Side-chain recognition between an antibody Fv and SecB

The target, preprotein translocase subunit SecB from a Clostridiales bacterium: MEKHAKLITYKINEIEYKFNEGIKPGEKFQITPKIECKMGRNDKTLFINLSVRINEDISSPVPFNIKVAIFSTFAVVEEADQQVYIAEAIETLYPFLRAAVASITANCNIPPYVLPIINPESATPEGNKEKLN

The starting antibody Fv: VH: DVQLQESGPSLVKPSQTLSLTCSVTGDSVKTKGWSWIRKFPGNRLEYMGYVLIFNITNYNPSLKSRISITRDTSKNQYYLDLNSVTTEDTATYYCANFGGIYWGQGTLVTVSA VL: DIVLTQSPATLSVTPGNSVSLSCRASQSVGNFLHWYQQKSHESPRLLIKYATKLESGIPSRFRGRGRGTRFRLSINSVETEDFGMYFCQQNTFSDFTFGGGTKLEIK

A model of the two together, with the target as the first chain:
Amino acid sequence: MEKHAKLITYKINEIEYKFNEGIKPGEKFQITPKIECKMGRNDKTLFINLSVRINEDISSPVPFNIKVAIFSTFAVVEEADQQVYIAEAIETLYPFLRAAVASITANCNIPPYVLPIINPESATPEGNKEKLN
Amino acid sequence: DVQLQESGPSLVKPSQTLSLTCSVTGDSVKTKGWSWIRKFPGNRLEYMGYVLIFNITNYNPSLKSRISITRDTSKNQYYLDLNSVTTEDTATYYCANFGGIYWGQGTLVTVSA
Amino acid sequence: DIVLTQSPATLSVTPGNSVSLSCRASQSVGNFLHWYQQKSHESPRLLIKYATKLESGIPSRFRGRGRGTRFRLSINSVETEDFGMYFCQQNTFSDFTFGGGTKLEIK
């Protein structure tokens, strides 16, 4: 299986964490990660900014708000379908995003939050509505 | 054969949420990218946003505080929610695949008191 | 945000004549510039992808050229079915944008 997008460089260029002290003890909450992918391309170079925000709407309070953004560059094999190399780039970056979120939550004396497992070919129930573990 | 069809209300009152559904046949909502585009009176097109594989979204910055694009892969549908509408949101709304090859017929939504 | 400026806003032509429509980008989009046609009461139709590549089923009288910031769509020997709106669209960056359009109308 040949990759159509090969990672050149990446870095985490933004981390935000804010603890929300207004949550009452015993209050139920649901973590809703929103993942955004901004992309650009110049000739054979693909630029990807993959970010997650938890939770963006402060009117639905959770014990913490997080943003992590990864900026990256990829070499793209010419003539590849745009959706194919975008999917490959996201698959390459997503584990780093997951690790960053887990690390942030672990260092803040709260149970580590692990982003949902994603699989481009899967029909499993582990999609966009996974429960917090 | 890929087909897309928009559905939803044709009239929405100011300050309400505009909610539209795109039903897709002949291709998978789960594994592909899908878009919402609107055409204003006066023939101006605006790319509103898209949802990709892994339920990853990107929104037009001018709409980012008000727009949500979501999917239901079991129904092979994806959705547009646009909050706090005003009369300036009156437009024909199109769903389309990410590559812009397949389009719905469009649905006119009027925002009026 | 990449602004696409199309000119002219309106182009009147007698069928059989040839025309050229312009699209200028505020910054380089490489070849990630596409052309759409929209006739009255129809959905947009992709004509040209990646600046120069004719989409399947589109007549060969349509030609695209350009790279970077300057692009043109040419229609050789305009037919009556060609009248309508023409839009350029860029997808070099995630915040995809359309040009303001050129209306092609009968003279």

The site comprises a strand from Lys34 to Arg41, a helical face from Gln82 to Glu91, and a loop around Pro120. Binder residues are marked HC (heavy chain) or LC (light chain) and numbered sequentially along each chain; unmarked residues are the target's. Nothing here is measured: all structures and outcomes are computed predictions.

The first mutant has tryptophan in place of LC Phe93, which rests on Gly40, and arginine in place of LC Asp95, which forms a salt bridge with Lys38. Its predicted affinity decreases sharply. The tryptophan reaches Met39 and Phe47 as well, but the arginine finds no stable partner. Turning an acid into a base beside Lys38 is the likely cost.

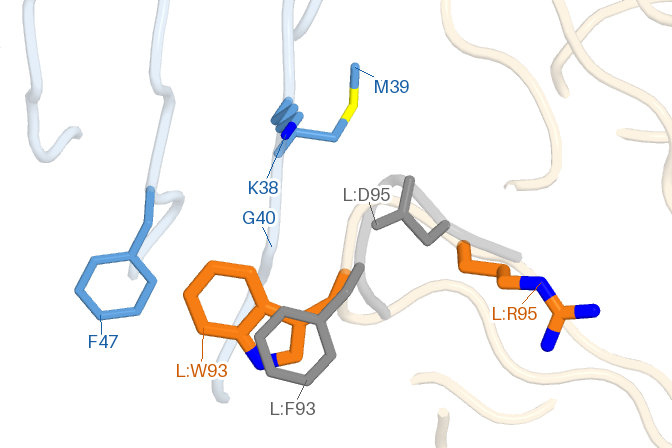
LC Trp93 and Arg95 near Lys38, Met39, Gly40 and Phe47, with old side chains gray, new ones orange and target residues blue. In every panel, a dashed line is a polar contact in that particular model; the text follows the consensus of the predictions, so the two can differ.

Phenylalanine goes in place of HC Thr57, which grazes Ile35, Glu36 and Cys37, and alanine in place of LC Thr92, which lies against Arg41 and hydrogen-bonds to it through the backbone. With both present, the modelled hold tightens, and this mutant becomes the current lead. HC Phe57 covers Lys34 to Glu36 and pairs its backbone with Ile35 and Cys37, while LC Ala92 keeps the backbone bond. The pair probably gains by docking more firmly along the strand.

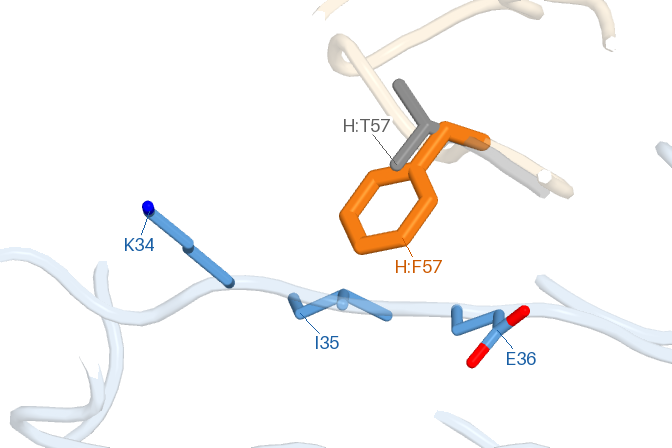
HC Phe57 beside Lys34, Ile35 and Glu36.

Another mutant puts threonine in place of LC Tyr50, which brushes Asp81 and Gln82, and phenylalanine in place of LC Ser94, which touches Lys38 and hydrogen-bonds to the Met39 backbone. It is predicted to bind worse than the current lead. The threonine makes no lasting contact. The phenylalanine spreads over Lys38 to Gly40 but lacks serine's hydroxyl bond, which extra surface may not repay.

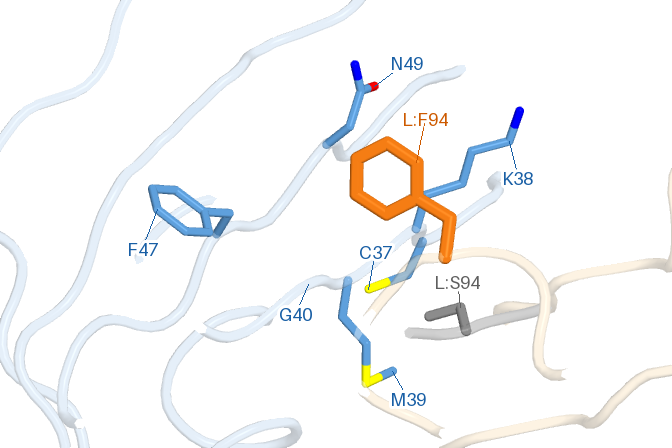
LC Phe94 near Lys38, Met39, Gly40 and Phe47.

Tryptophan goes in place of HC Phe54, which packs against Ile90, Ile118 and Asn119, and glycine in place of HC Asn58, which hydrogen-bonds to the Cys37 backbone. In computed affinity this mutant comes out ahead and takes over as the current lead. The indole reaches across helix and loop, hydrogen-bonding to the backbone of Asn119 and Ser122. Glycine may let the strands draw closer, since HC Tyr59 gains a backbone bond to Lys38.

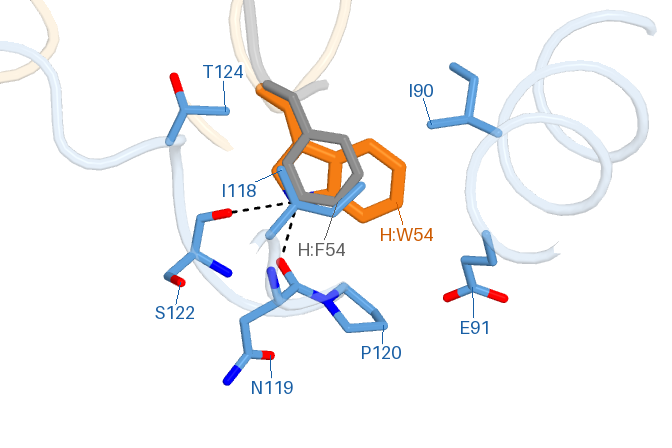
HC Trp54 among Ile90, Glu91, Ile118, Asn119, Pro120 and Ser122.

Phenylalanine returns in place of HC Trp54, which spans helix and loop, with serine in place of HC Phe98, which lies on Gln82 and Gln83. The computed verdict is a heavy loss. The model cannot place this binder reliably, so no contacts explain the result. Shrinking both aromatics together may remove too much support.

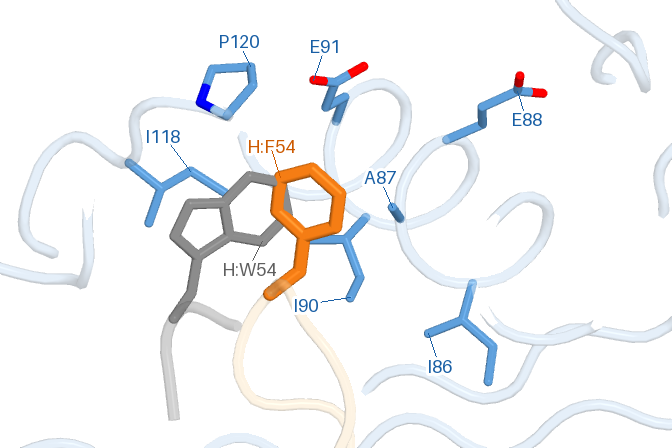
HC Phe54, laid onto the current lead's pose, near Ile90, Ile118 and Pro120.

The next changes are tyrosine in place of the same HC Trp54 and tyrosine in place of LC Phe32, which rests on Arg41. Predicted affinity is roughly maintained. HC Tyr54 keeps Ile90 and Ile118 to Pro120 but loses the indole's hydrogen bonds. LC Tyr32 adds bonds to Arg41 and Glu79, perhaps in compensation.

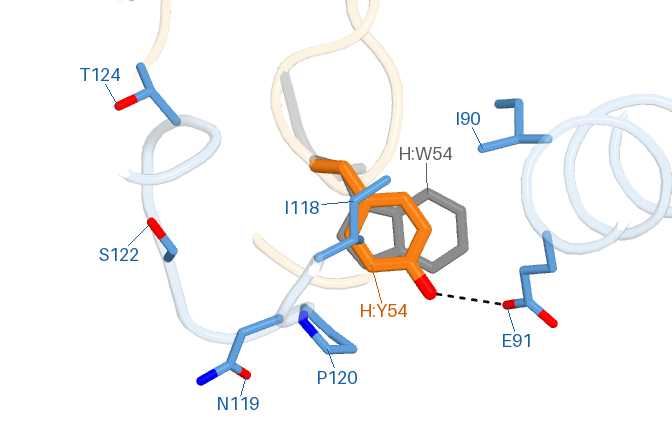
HC Tyr54 near Ile90, Ile118, Asn119 and Pro120.

Glutamate goes in place of HC Lys30, which skims Ser122 and Ala123, and leucine in place of HC Gly58, which lightly touches Glu36 to Lys38. Given these changes, the hold is expected to loosen greatly. Leucine presses on Glu36 and Lys38, and HC Tyr59 loses its backbone bonds to both, suggesting that bulk wedges the strands apart. The glutamate, near Glu121, may add repulsion.

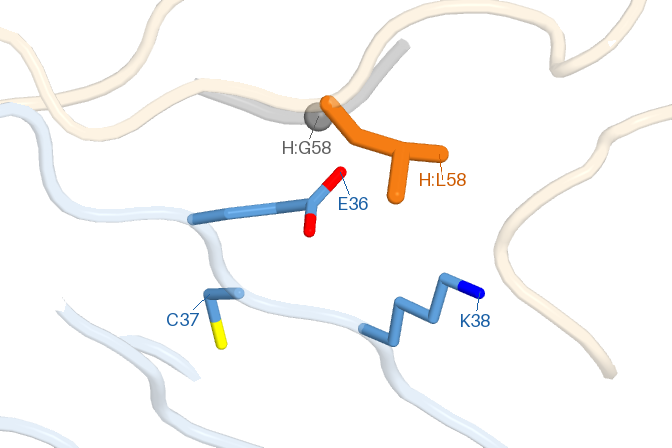
HC Leu58 against Glu36, Cys37 and Lys38.

One mutant carries arginine in place of HC Gly33, whose backbone bonds to Gln83, and leucine in place of LC Phe93, now lying on Gly40 and Arg41. It is predicted to bind much like the current lead. Arginine exchanges the hydrogen bond for packing on Gln83, and leucine only grazes the strand. Small gains and losses elsewhere appear to cancel.

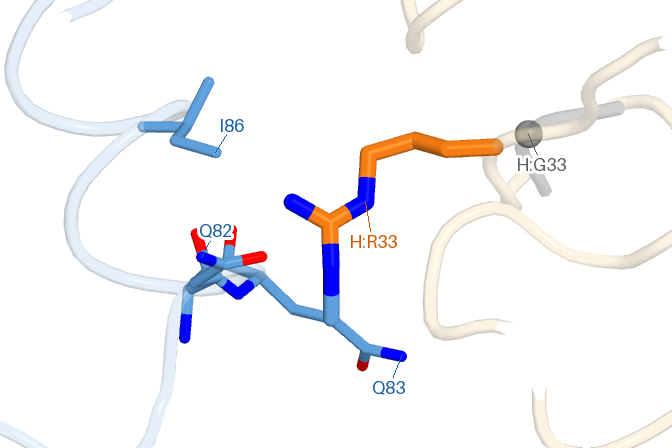
HC Arg33 near Gln82, Gln83 and Ile86.

Aspartate goes in place of HC Tyr59, backbone-bonded to Glu36 and Lys38, and isoleucine in place of HC Phe98, the ring on Gln82 and Gln83. Modelled affinity comes out behind the current lead's. The backbone bonds survive, but aspartate brings negative charge close to Glu36, a plausible penalty. Isoleucine retains only a faint touch on Gln83.

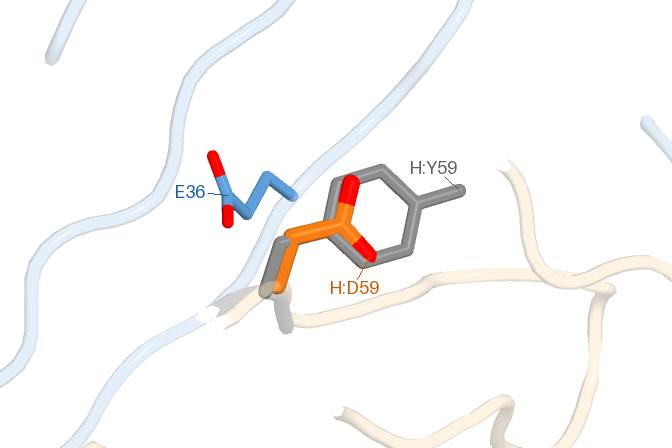
HC Asp59 beside Glu36.

Arginine goes in place of HC Tyr50, which hydrogen-bonds to the Cys37 backbone, and alanine in place of HC Leu52, which packs against Gln83 and Ile86. The prediction for this pair is a large loss. Neither newcomer engages the target much, and the HC Tyr59 backbone bonds disappear. These positions seem to brace the binder between strand and helix.

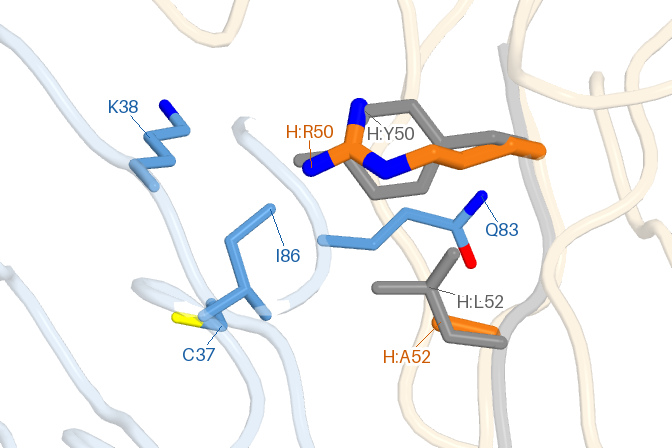
HC Arg50 and Ala52 near Cys37, Lys38, Gln83 and Ile86.

A further mutant has arginine in place of that same HC Leu52 and isoleucine in place of LC Phe32, the partner of Arg41. Its computed affinity falls steeply. Isoleucine still meets Arg41, and the arginine touches Ile86 and bonds to the Gln83 backbone, yet HC Tyr59 again lets go of the strand. A long, charged side chain probably fits poorly where leucine sits.

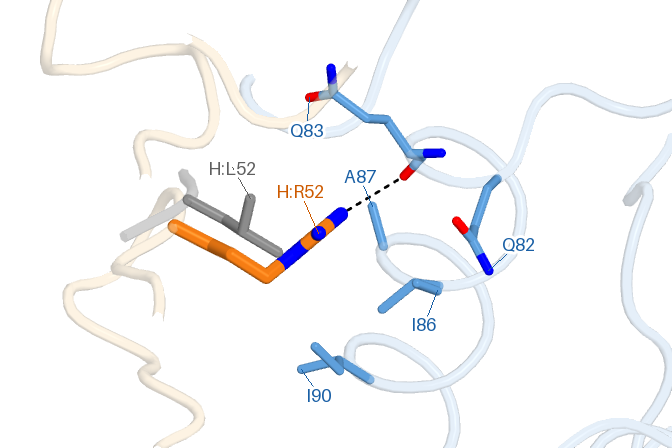
HC Arg52 near Gln83, Ile86 and Ile90.

Phenylalanine goes in place of LC Tyr50, now hydrogen-bonded to Asp81, and tryptophan in place of LC Phe93, over Gly40 and Arg41. With these present, the predicted hold stays about level. The Asp81 bond is lost, while tryptophan adds Phe47. Its tolerance here strengthens the suspicion that LC Arg95 harms the first mutant.

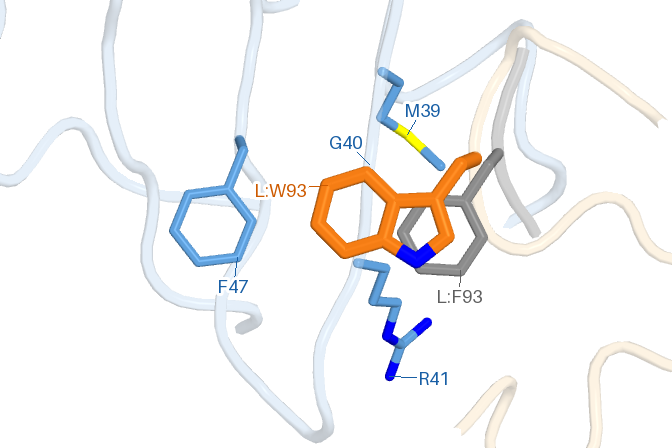
LC Trp93 near Met39, Gly40, Arg41 and Phe47.

Histidine goes in place of HC Trp54, which bridges helix and loop, and glycine in place of HC Asn55, which brushes Ile35 and Thr124. So changed, the binder is expected to bind about as well as the current lead. Histidine packs only on Ile118 and glycine scarcely meets Ile35; the contacts do not explain why this costs so little.

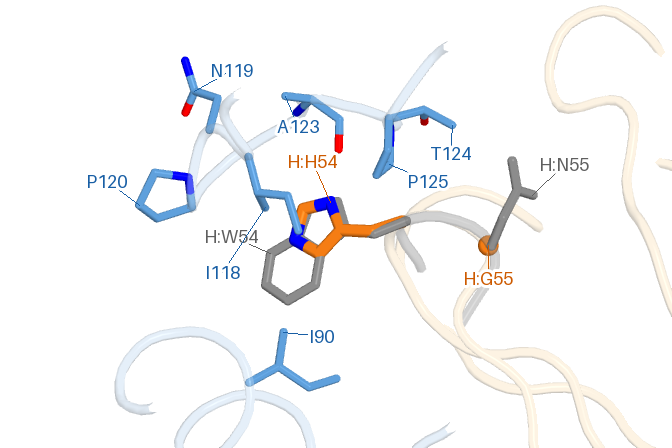
HC His54 and Gly55 near Ile90, Ile118 and Thr124.

Leucine goes in place of HC Gly100, which has no stable target contact, and also in place of LC Phe93, on Gly40 and Arg41. Predicted affinity comes out ahead, making this mutant the current lead. HC Leu100 stays clear of the target and LC Leu93 only skims it, although HC Lys64 regains a salt bridge with Glu36. The benefit may be indirect, through loop shape.

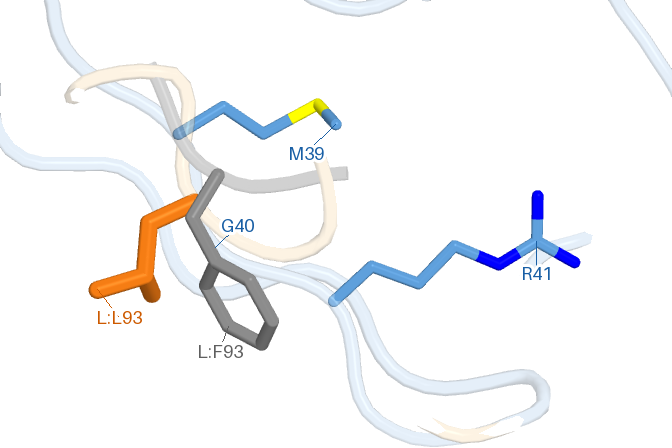
LC Leu93 near Met39, Gly40 and Arg41.

Methionine goes in place of HC Ile53, which grazes Ala87, and threonine in place of HC Phe98, which covers Gln82 and Gln83. The modelled verdict is neutral, so the current lead stands. Methionine settles onto Ala87, perhaps offsetting threonine's scant contact with Gln83.

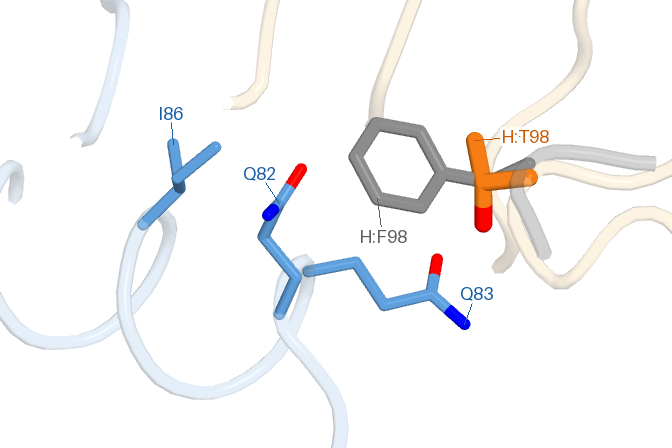
HC Thr98 near Gln82, Gln83 and Ile86.

The best design carries HC Trp54, Phe57, Gly58 and Leu100 with LC Ala92 and Leu93, and is predicted to bind far better than the starting Fv.

Its sequence: VH: DVQLQESGPSLVKPSQTLSLTCSVTGDSVKTKGWSWIRKFPGNRLEYMGYVLIWNIFGYNPSLKSRISITRDTSKNQYYLDLNSVTTEDTATYYCANFGLIYWGQGTLVTVSA VL: DIVLTQSPATLSVTPGNSVSLSCRASQSVGNFLHWYQQKSHESPRLLIKYATKLESGIPSRFRGRGRGTRFRLSINSVETEDFGMYFCQQNALSDFTFGGGTKLEIK

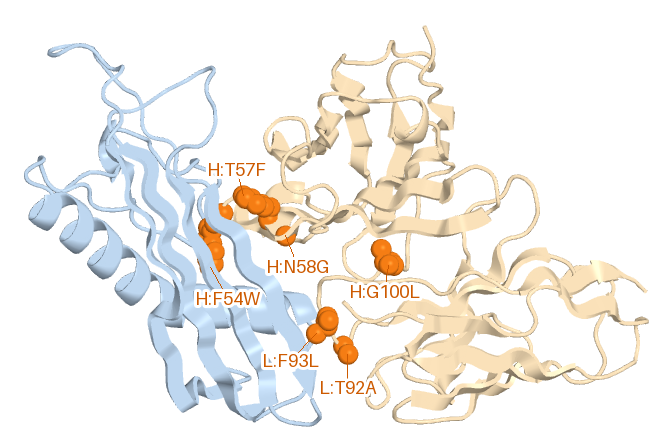
The final complex, target pale blue and binder pale orange, with changed side chains as orange spheres.

Because the changes come in pairs, individual roles remain inferences. The predictions favor backbone pairing along the target strand, through HC Phe57 and Tyr59 and LC Ala92 and Ser94, with glycine at HC 58 leaving room. They favor an acid at LC 95 facing Lys38, tyrosine at HC 50 bonding to Cys37, and leucine at HC 52 against Ile86. An aromatic ring suits HC 54, between Ile90 and the loop; tryptophan makes the fullest contact, though tyrosine and histidine are tolerated alongside other changes. LC 93 accepts varied hydrophobic residues. The predictions disfavor like charges near Glu36 or Lys38, bulk at HC 58 or LC 94, alanine or arginine at HC 52, and shrinking HC 54 and 98 together.